Client: The target is small ribosomal subunit protein uS8 from Candidatus Woykebacteria.

Target sequence: MISDPIADMLTTIKNGYMAKKEVVRVPSSEFKKKLLKKLVDLEYIKSVIVDDSGKKIDIELLYRNSSPGIVRVKRISKPSLRVYVSKKRLPKVSLLSTIILSTPAGLLTAFEARGKGVGGEVICEVW

Starting minibinder: SEEDRARNVEHVLVAIRHAVRELRERKAEAAARDEGGSVRLTDEEKERAIKELLARVNRRAPKGLELSEEFFRELFEAVYDEMLNQ

Co-folded model of the target and the binder:
Amino acid sequence: MISDPIADMLTTIKNGYMAKKEVVRVPSSEFKKKLLKKLVDLEYIKSVIVDDSGKKIDIELLYRNSSPGIVRVKRISKPSLRVYVSKKRLPKVSLLSTIILSTPAGLLTAFEARGKGVGGEVICEVW
Amino acid sequence: SEEDRARNVEHVLVAIRHAVRELRERKAEAAARDEGGSVRLTDEEKERAIKELLARVNRRAPKGLELSEEFFRELFEAVYDEMLNQ
């Protein structure tokens, strides 16, 4: 069995939005905290709080006039098959979605990665 | 800075996507009730949405990075047109 905690978290967020929840909870990790902080900065989710134990993350979901902040997620690079791109092969900036990469400069959108001239591992796409 | 501009444009694109999605959903509901009604925004509806959203995004923009109405309209129209093609 190949575990993918990032895919699990993204699915939990999507399902939380579909169920119109205000908060969802996932197991904590440093990579998850970084990814979630990026999603907060981009206003795909409202906030992130690590609980007192440090073991769980509470993710506050964001709604605009009852419209969910995220309607679709796609896990791109997976433990079973990693996906890396060079700066010359960065995905074109989509008008309808955000693609997030893990790069030597940190977690960046494809748009940010293009501006910095770096490639990386293509983590996910969010609508 | 160039990084700040890129971040601001990304925030603006996310805001436009949400606004267009909401408006499409409202138009689809109205069209279903009227049977055969249009799901396209009228020019007046588009203009109102553009002005309202631009004011909101520029209120939050870093100083010196506020978008012109002309540039914002181009982004809004591009997102709107792309969503119509889906």
């Amino acid at each position: 069995m190949i575990s993918d905690p990032i895919a699990d978290m993204l699915t939990t967020i999507k399902n939380g939005y579909m169920a119109k929840k205000e908060v969802v909870r996932v197991p904590s990790s440093e990579f998850k905290k970084k990814l979630l902080k990026k999603l907060v900065d981009l206003e795909y989710i409202k906030s992130v709080i690590v609980d007192d134990s440090g073991k769980k993350i509470d993710i506050e979901l964001l709604y605009r006039n009852s419209s969910p902040g995220i309607v679709r997620v796609k896990r791109i690079s997976k433990p079973s098959l990693r996906v890396y791109v060079s700066k010359k092969r960065l995905p074109k900036v989509s008008l309808l979605s955000t693609i997030i990469l893990s790069t030597p400069a940190g977690l960046l959108t494809a748009f940010e990665a293009r501006g910095k001239g770096v490639g990386g591992e293509v983590i996910c796409e969010v609508w | 800075s160039e990084e700040d501009r890129a971040r601001n444009v990304e925030h603006v694109l996310v805001a436009i996507r949400h606004a267009v999605r909401e408006l499409r959903e409202r138009k689809a509901e109205a069209a279903a009730r009227d049977e055969g009604g249009s799901v396209r925004l009228t020019d007046e509806e588009k203009e109102r949405a553009i002005k309202e959203l631009l004011a909101r995004v520029n209120r939050r923009a870093p100083k010196g990075l506020e978008l012109s109405e002309e540039f914002f309209r181009e982004l809004f129209e591009a997102v709107y047109d792309e969503m119509l093609n889906q």

Consultant: Every structure and binding effect here is computed rather than measured.

Client: The first trial makes E3→A and E10→Q in the binder's first helix. E3 forms a salt bridge with target K116, while E10 hydrogen-bonds to target T98 and T109 and lies against F111. Is the pair predicted to be favourable for binding?

Consultant: Yes, favourable, so this becomes the template, the best design so far and the base for further mutations. A3 still touches K116, and Q10 keeps both hydrogen bonds. A neutral amide may be cheaper to bury than a carboxylate, though neither mutation is tested alone.

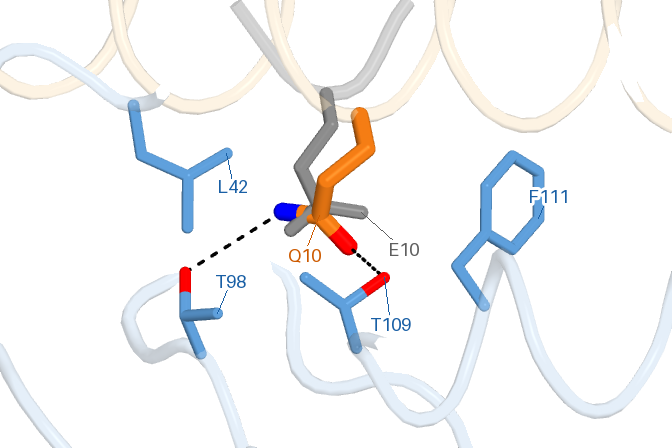
E10→Q near target T98, T109 and F111, with the old side chain gray, the new one orange and target residues blue. Each close-up shows one of several predicted models, with close polar atoms joined by dashes; the text counts only contacts that most of the models share.

Client: Binder R21, further along that helix, rests on target V71. Would R21→H be a predicted gain or loss?

Consultant: A large loss, so the template stays. No reliable bound structure emerges. Histidine may lack the reach and flexibility that arginine uses here.

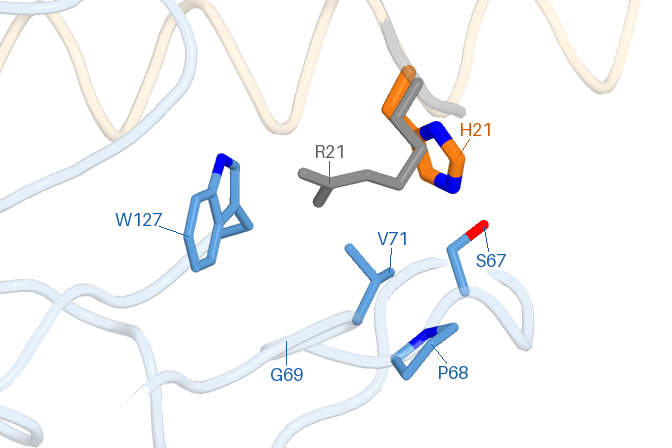
R21→H near target G69, V71 and W127.

Client: Next come E2→K, A6→Q, R17→G and R21→Y. On the target, E2 grazes G115, A6 touches F111, R21 touches V71, and R17 hydrogen-bonds to Y44, T98 and the backbone around L95. Does predicted binding survive intact?

Consultant: No, it weakens greatly, and the set is dropped. The binder cannot be placed with confidence. Glycine may loosen the helix, and R21 is replaced again, but the four effects cannot be separated.

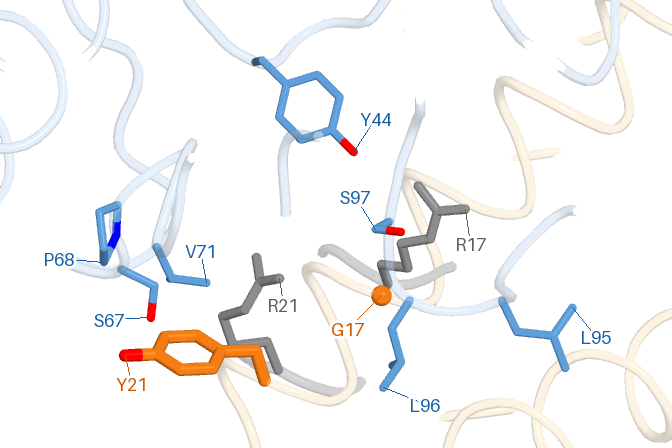
R17→G and R21→Y near target Y44, V71, L95 and L96.

Client: Binder Q10 bonds to target T98 and T109, and V79, in the third helix, touches target L95. If Q10→F and V79→L were the only differences from the template, would modelled binding remain the same?

Consultant: No, it would fall sharply, so neither is kept. The complex is too uncertain to inspect. Phenylalanine cannot replace the bonds to those threonines, a plausible cause, although L79 may contribute.

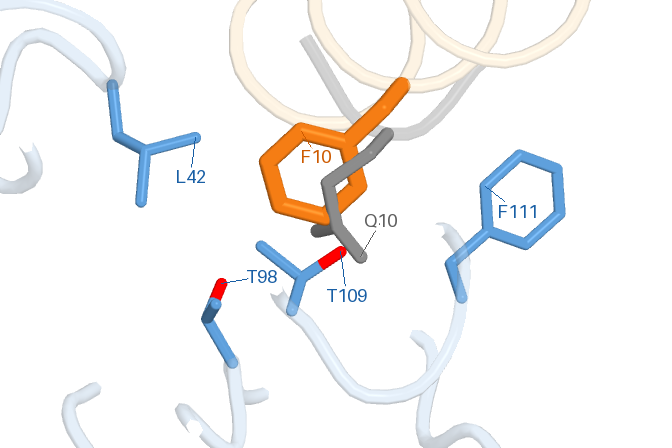
Q10→F near target T98, T109 and F111.

Client: In the first helix, V9 leans on target F111 and E25 just brushes target S67. Do V9→L and E25→F damage the predicted interface?

Consultant: No, they likely benefit binding, and both enter the template. L9 stays on F111, and F25 covers target S66 and S67. That added surface may outweigh a few losses, including binder Q10's bond to T98, but the credit could be shared.

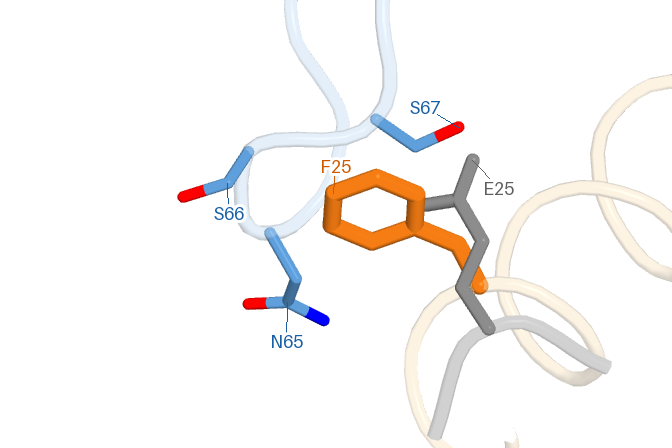
E25→F near target N65, S66 and S67.

Client: With F25→Y, which changes that ring on target S66 and S67, is the binder expected to become less sticky?

Consultant: No, about equally sticky, and the template keeps F25. Tyrosine retains the S67 contact but loses S66. Its hydroxyl appears to add nothing useful.

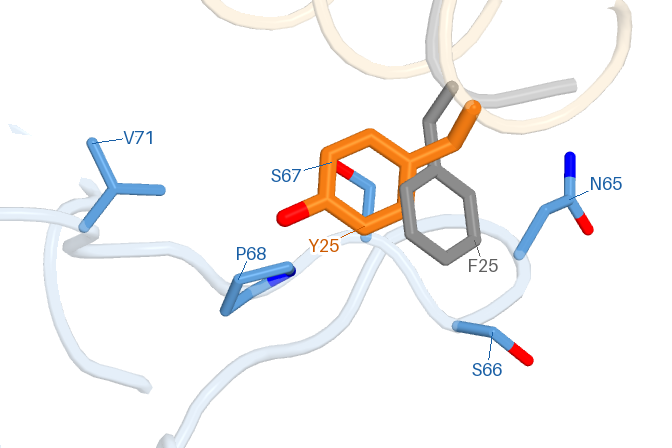
F25→Y near target S66, S67 and P68.

Client: Binder A19, in the first helix, has no lasting contact with the target. Is A19→L a favourable change in the predictions?

Consultant: Yes, and it is carried forward. L19 makes no lasting contact either, but binder Q10 now touches target E112, and binder H18 gains contact with target E43 and a bond to the L42 backbone. Leucine may improve the binder's internal packing and so adjust how the helix sits.

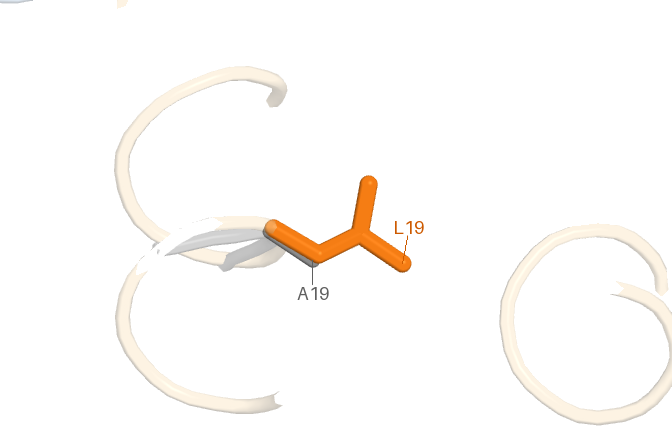
A19→L, with no target residue close enough to be drawn.

Client: Binder H18 hydrogen-bonds to the backbone of target L42 and E43 and nestles against Y44 and R64. Would H18→Y be a computed gain or loss?

Consultant: A heavy loss, so H18 stays. Tyrosine lies against target L62, R64 and G69 and makes neither backbone bond. Binder Q10 also trades target T109 for T98, and binder H11 releases target D41. The site seems to need a compact ring that can donate hydrogen bonds.

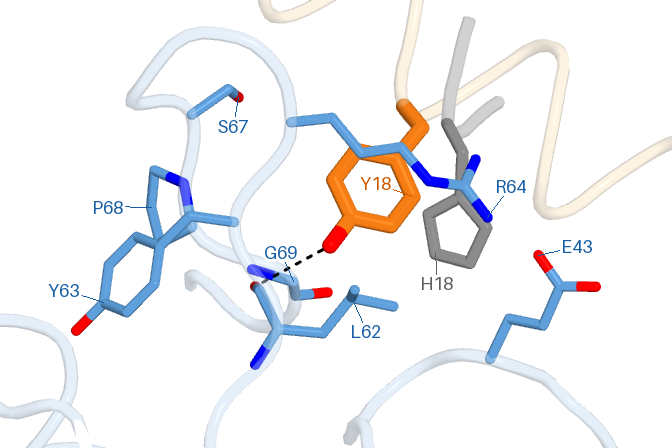
H18→Y near target E43, L62, R64 and G69.

Client: One helical turn on, binder E22 touches target R64 and hydrogen-bonds to N65. Does modelled binding survive E22→T intact?

Consultant: No, it weakens, and E22 remains. Threonine touches R64 but loses N65, and binder H18 loses its bond to target L42. The shorter side chain probably cannot reach far enough, and it offers no charge to complement R64.

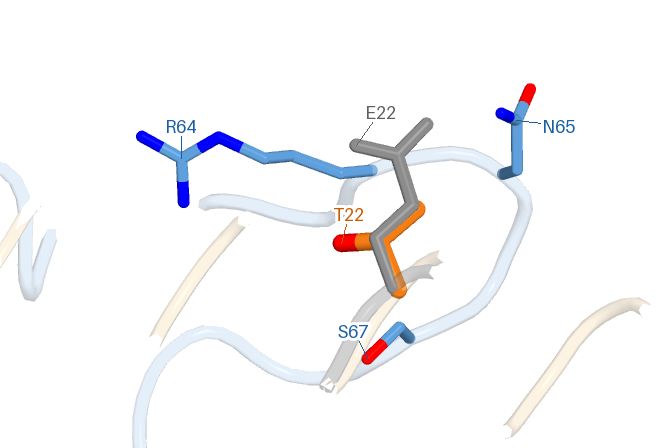
E22→T near target R64, N65 and S67.

Client: Binder R7 forms a salt bridge with target D41 and touches E112, while binder L13 skims target V93 to L95. With R7→M and L13→A, would predicted binding remain the same?

Consultant: No, it would drop steeply, and both are discarded. No dependable complex appears. Methionine removes a positive charge between two acidic residues, and alanine may leave a packing gap. Either could be responsible.

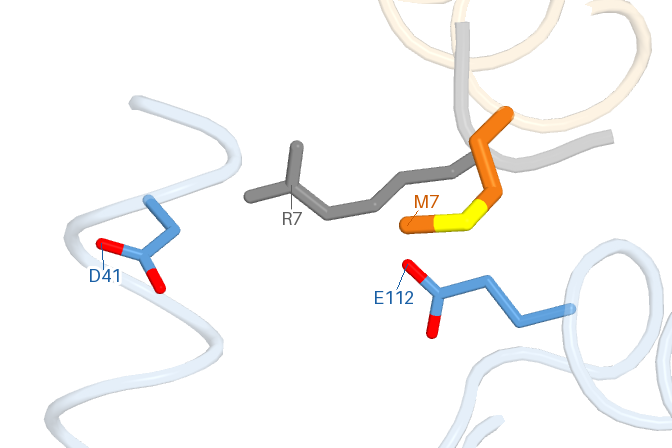
R7→M near target D41 and E112.

Client: Binder A6 now only grazes target F111, E112 and G115. Does A6→Y damage the modelled interface?

Consultant: No, it likely benefits binding, and Y6 joins the template. The ring settles against target F111, R114 and G115, apparently covering a patch that alanine is too small to fill.

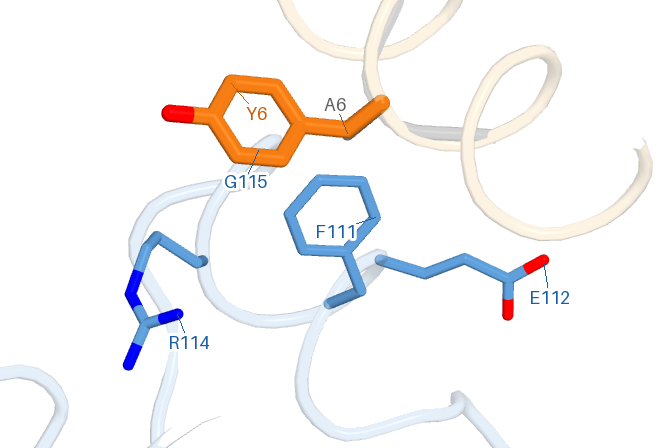
A6→Y near target F111, R114 and G115.

Client: Binder Y6 covers that patch, and L9 also touches target F111. With Y6→E and L9→V, is the binder predicted to become less sticky?

Consultant: Yes, much less, so the template stands. Both residues still touch F111, but E6 misses target R114, and binder H18 loses some contact with target L42 and E43. Losing the ring is the likelier cause, since earlier templates manage with V9.

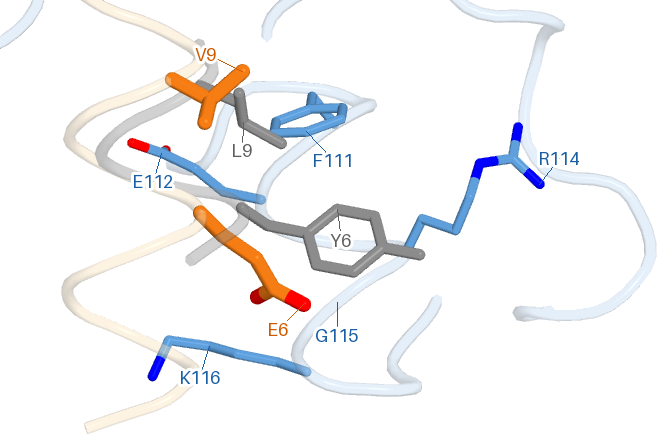
Y6→E and L9→V near target F111, R114 and G115.

Client: Binder E2 brushes target G115, and F25 spans target S66 to P68. Are E2→A and F25→Q favourable for predicted binding?

Consultant: No, unfavourable, and neither is adopted. A2 brushes G115 as before, whereas Q25 has no lasting contact. Binder V14 and H18 also lose contacts with target L42. This suggests that the ring at 25 helps seat the helix, though the pair is not separated.

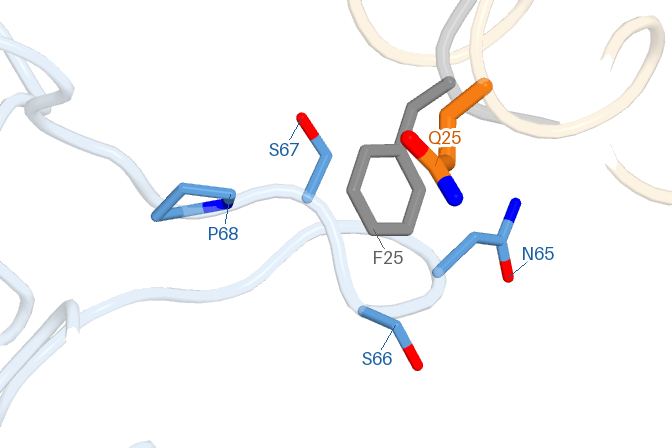
F25→Q near target S66, S67 and P68.

Client: The next trial makes L9→V, H11→F, R17→A and R26→Q, all in the first helix. On the target, L9 touches F111, H11 bonds to D41, R17 bonds to Y44, T98 and the backbone around L95, and R26 touches N65. A predicted gain or loss?

Consultant: A gain, and all four pass into the template. V9 keeps F111, F11 lies on target E43, and Q26 bonds to the N65 backbone. A17 gives up the whole network, and binder R7 loses its salt bridge, but binder R21 moves from target V71 to bond with the L96 backbone. Perhaps R17's bonds barely repay the cost of burying its charge. No single mutation can be credited.

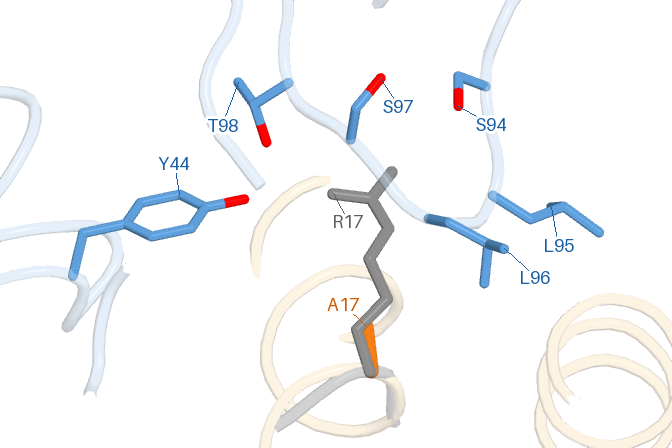
R17→A near target Y44, L95, L96 and T98.

Client: Now E22→R, F25→Y, V79→I and E82→L. Binder E22 touches target R64 and N65, and F25 touches S66 and S67. In the third helix, V79 skims target L95 and L96 while E82 presses on them. Does computed binding survive intact?

Consultant: No, it weakens severely, and none is kept. The binder finds no convincing placement. Repulsion between R22 and target R64 is plausible, and Y25 alone is neutral in an earlier trial, but the third-helix mutations remain suspects.

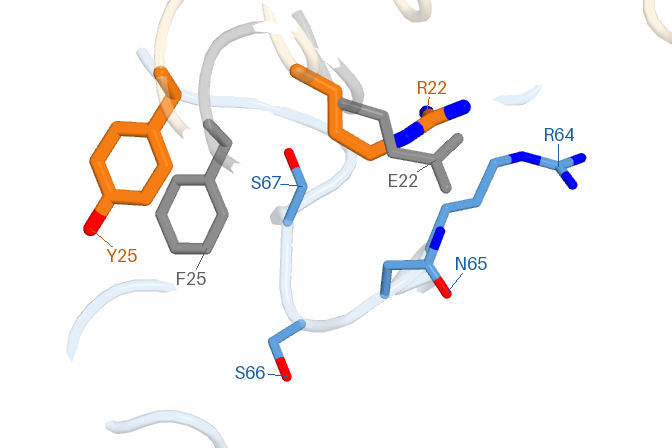
E22→R and F25→Y near target R64, N65, S66 and S67.

Client: Binder E2 grazes target G115, and R21 bonds to the target's L96 backbone. With only E2→R and R21→Y, would predicted binding remain the same?

Consultant: No, it would decrease greatly, so the template is unchanged. The bound arrangement is again uncertain. Every replacement of R21 accompanies a large loss, pointing to a need for its long, flexible side chain, though E2→R may contribute.

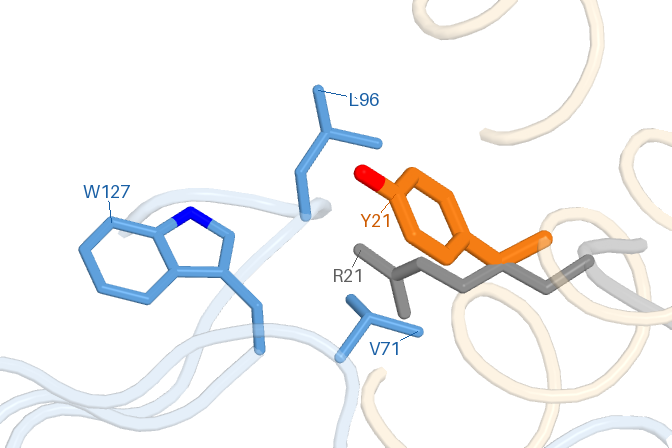
R21→Y near target V71, L96 and W127.

Client: Binder R7 touches target E112, and E82 lies against target L95 and L96. Do R7→L and E82→Q damage the predicted interface?

Consultant: Yes, binding likely suffers badly, and both are rejected. The new residues keep those contacts, and the small shifts elsewhere do not explain so large a loss. Removing a positive charge near E112 may matter.

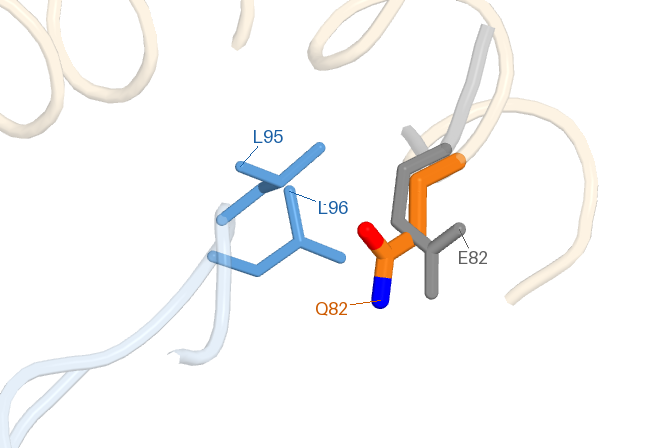
E82→Q near target L95 and L96.

Client: Which design is best overall?

Consultant: The template from the trial with L9→V, H11→F, R17→A and R26→Q. It is predicted to bind far better than the start, with a confidently modelled interface.

Final sequence: SEADRYRNVQFVLVAIAHLVRELRFQKAEAAARDEGGSVRLTDEEKERAIKELLARVNRRAPKGLELSEEFFRELFEAVYDEMLNQ

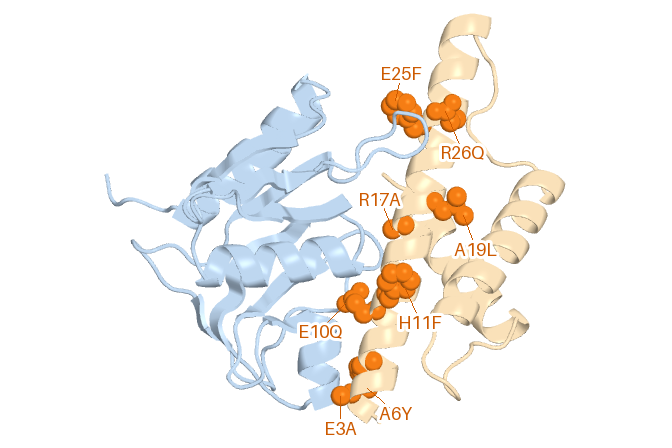
The final complex, with the target pale blue, the binder pale orange and side chains that differ from the start as orange spheres.

Client: What does this target want from a binder?

Consultant: The predictions favour a first helix with an aromatic ring near each end: tyrosine at 6 against target F111 and G115, and phenylalanine or tyrosine at 25 against the loop around target S67. Between them, they favour glutamine at 10 bonding to target T109, histidine at 18 for the target's L42 and E43 backbone, arginine at 21 reaching target L96, and glutamate at 22 beside target R64. Leucine at 19 helps indirectly, while binder E82, M83 and Q86 cover target L96. Binder R17's many bonds prove dispensable, at least alongside other mutations.

The predictions argue against tyrosine at 18, rings at 21 and threonine at 22. Less certainly, since these mutations come with others, they discourage phenylalanine at 10, arginine at 22, giving up R7, and replacing the rings at 6 or 25 with glutamate or glutamine, respectively.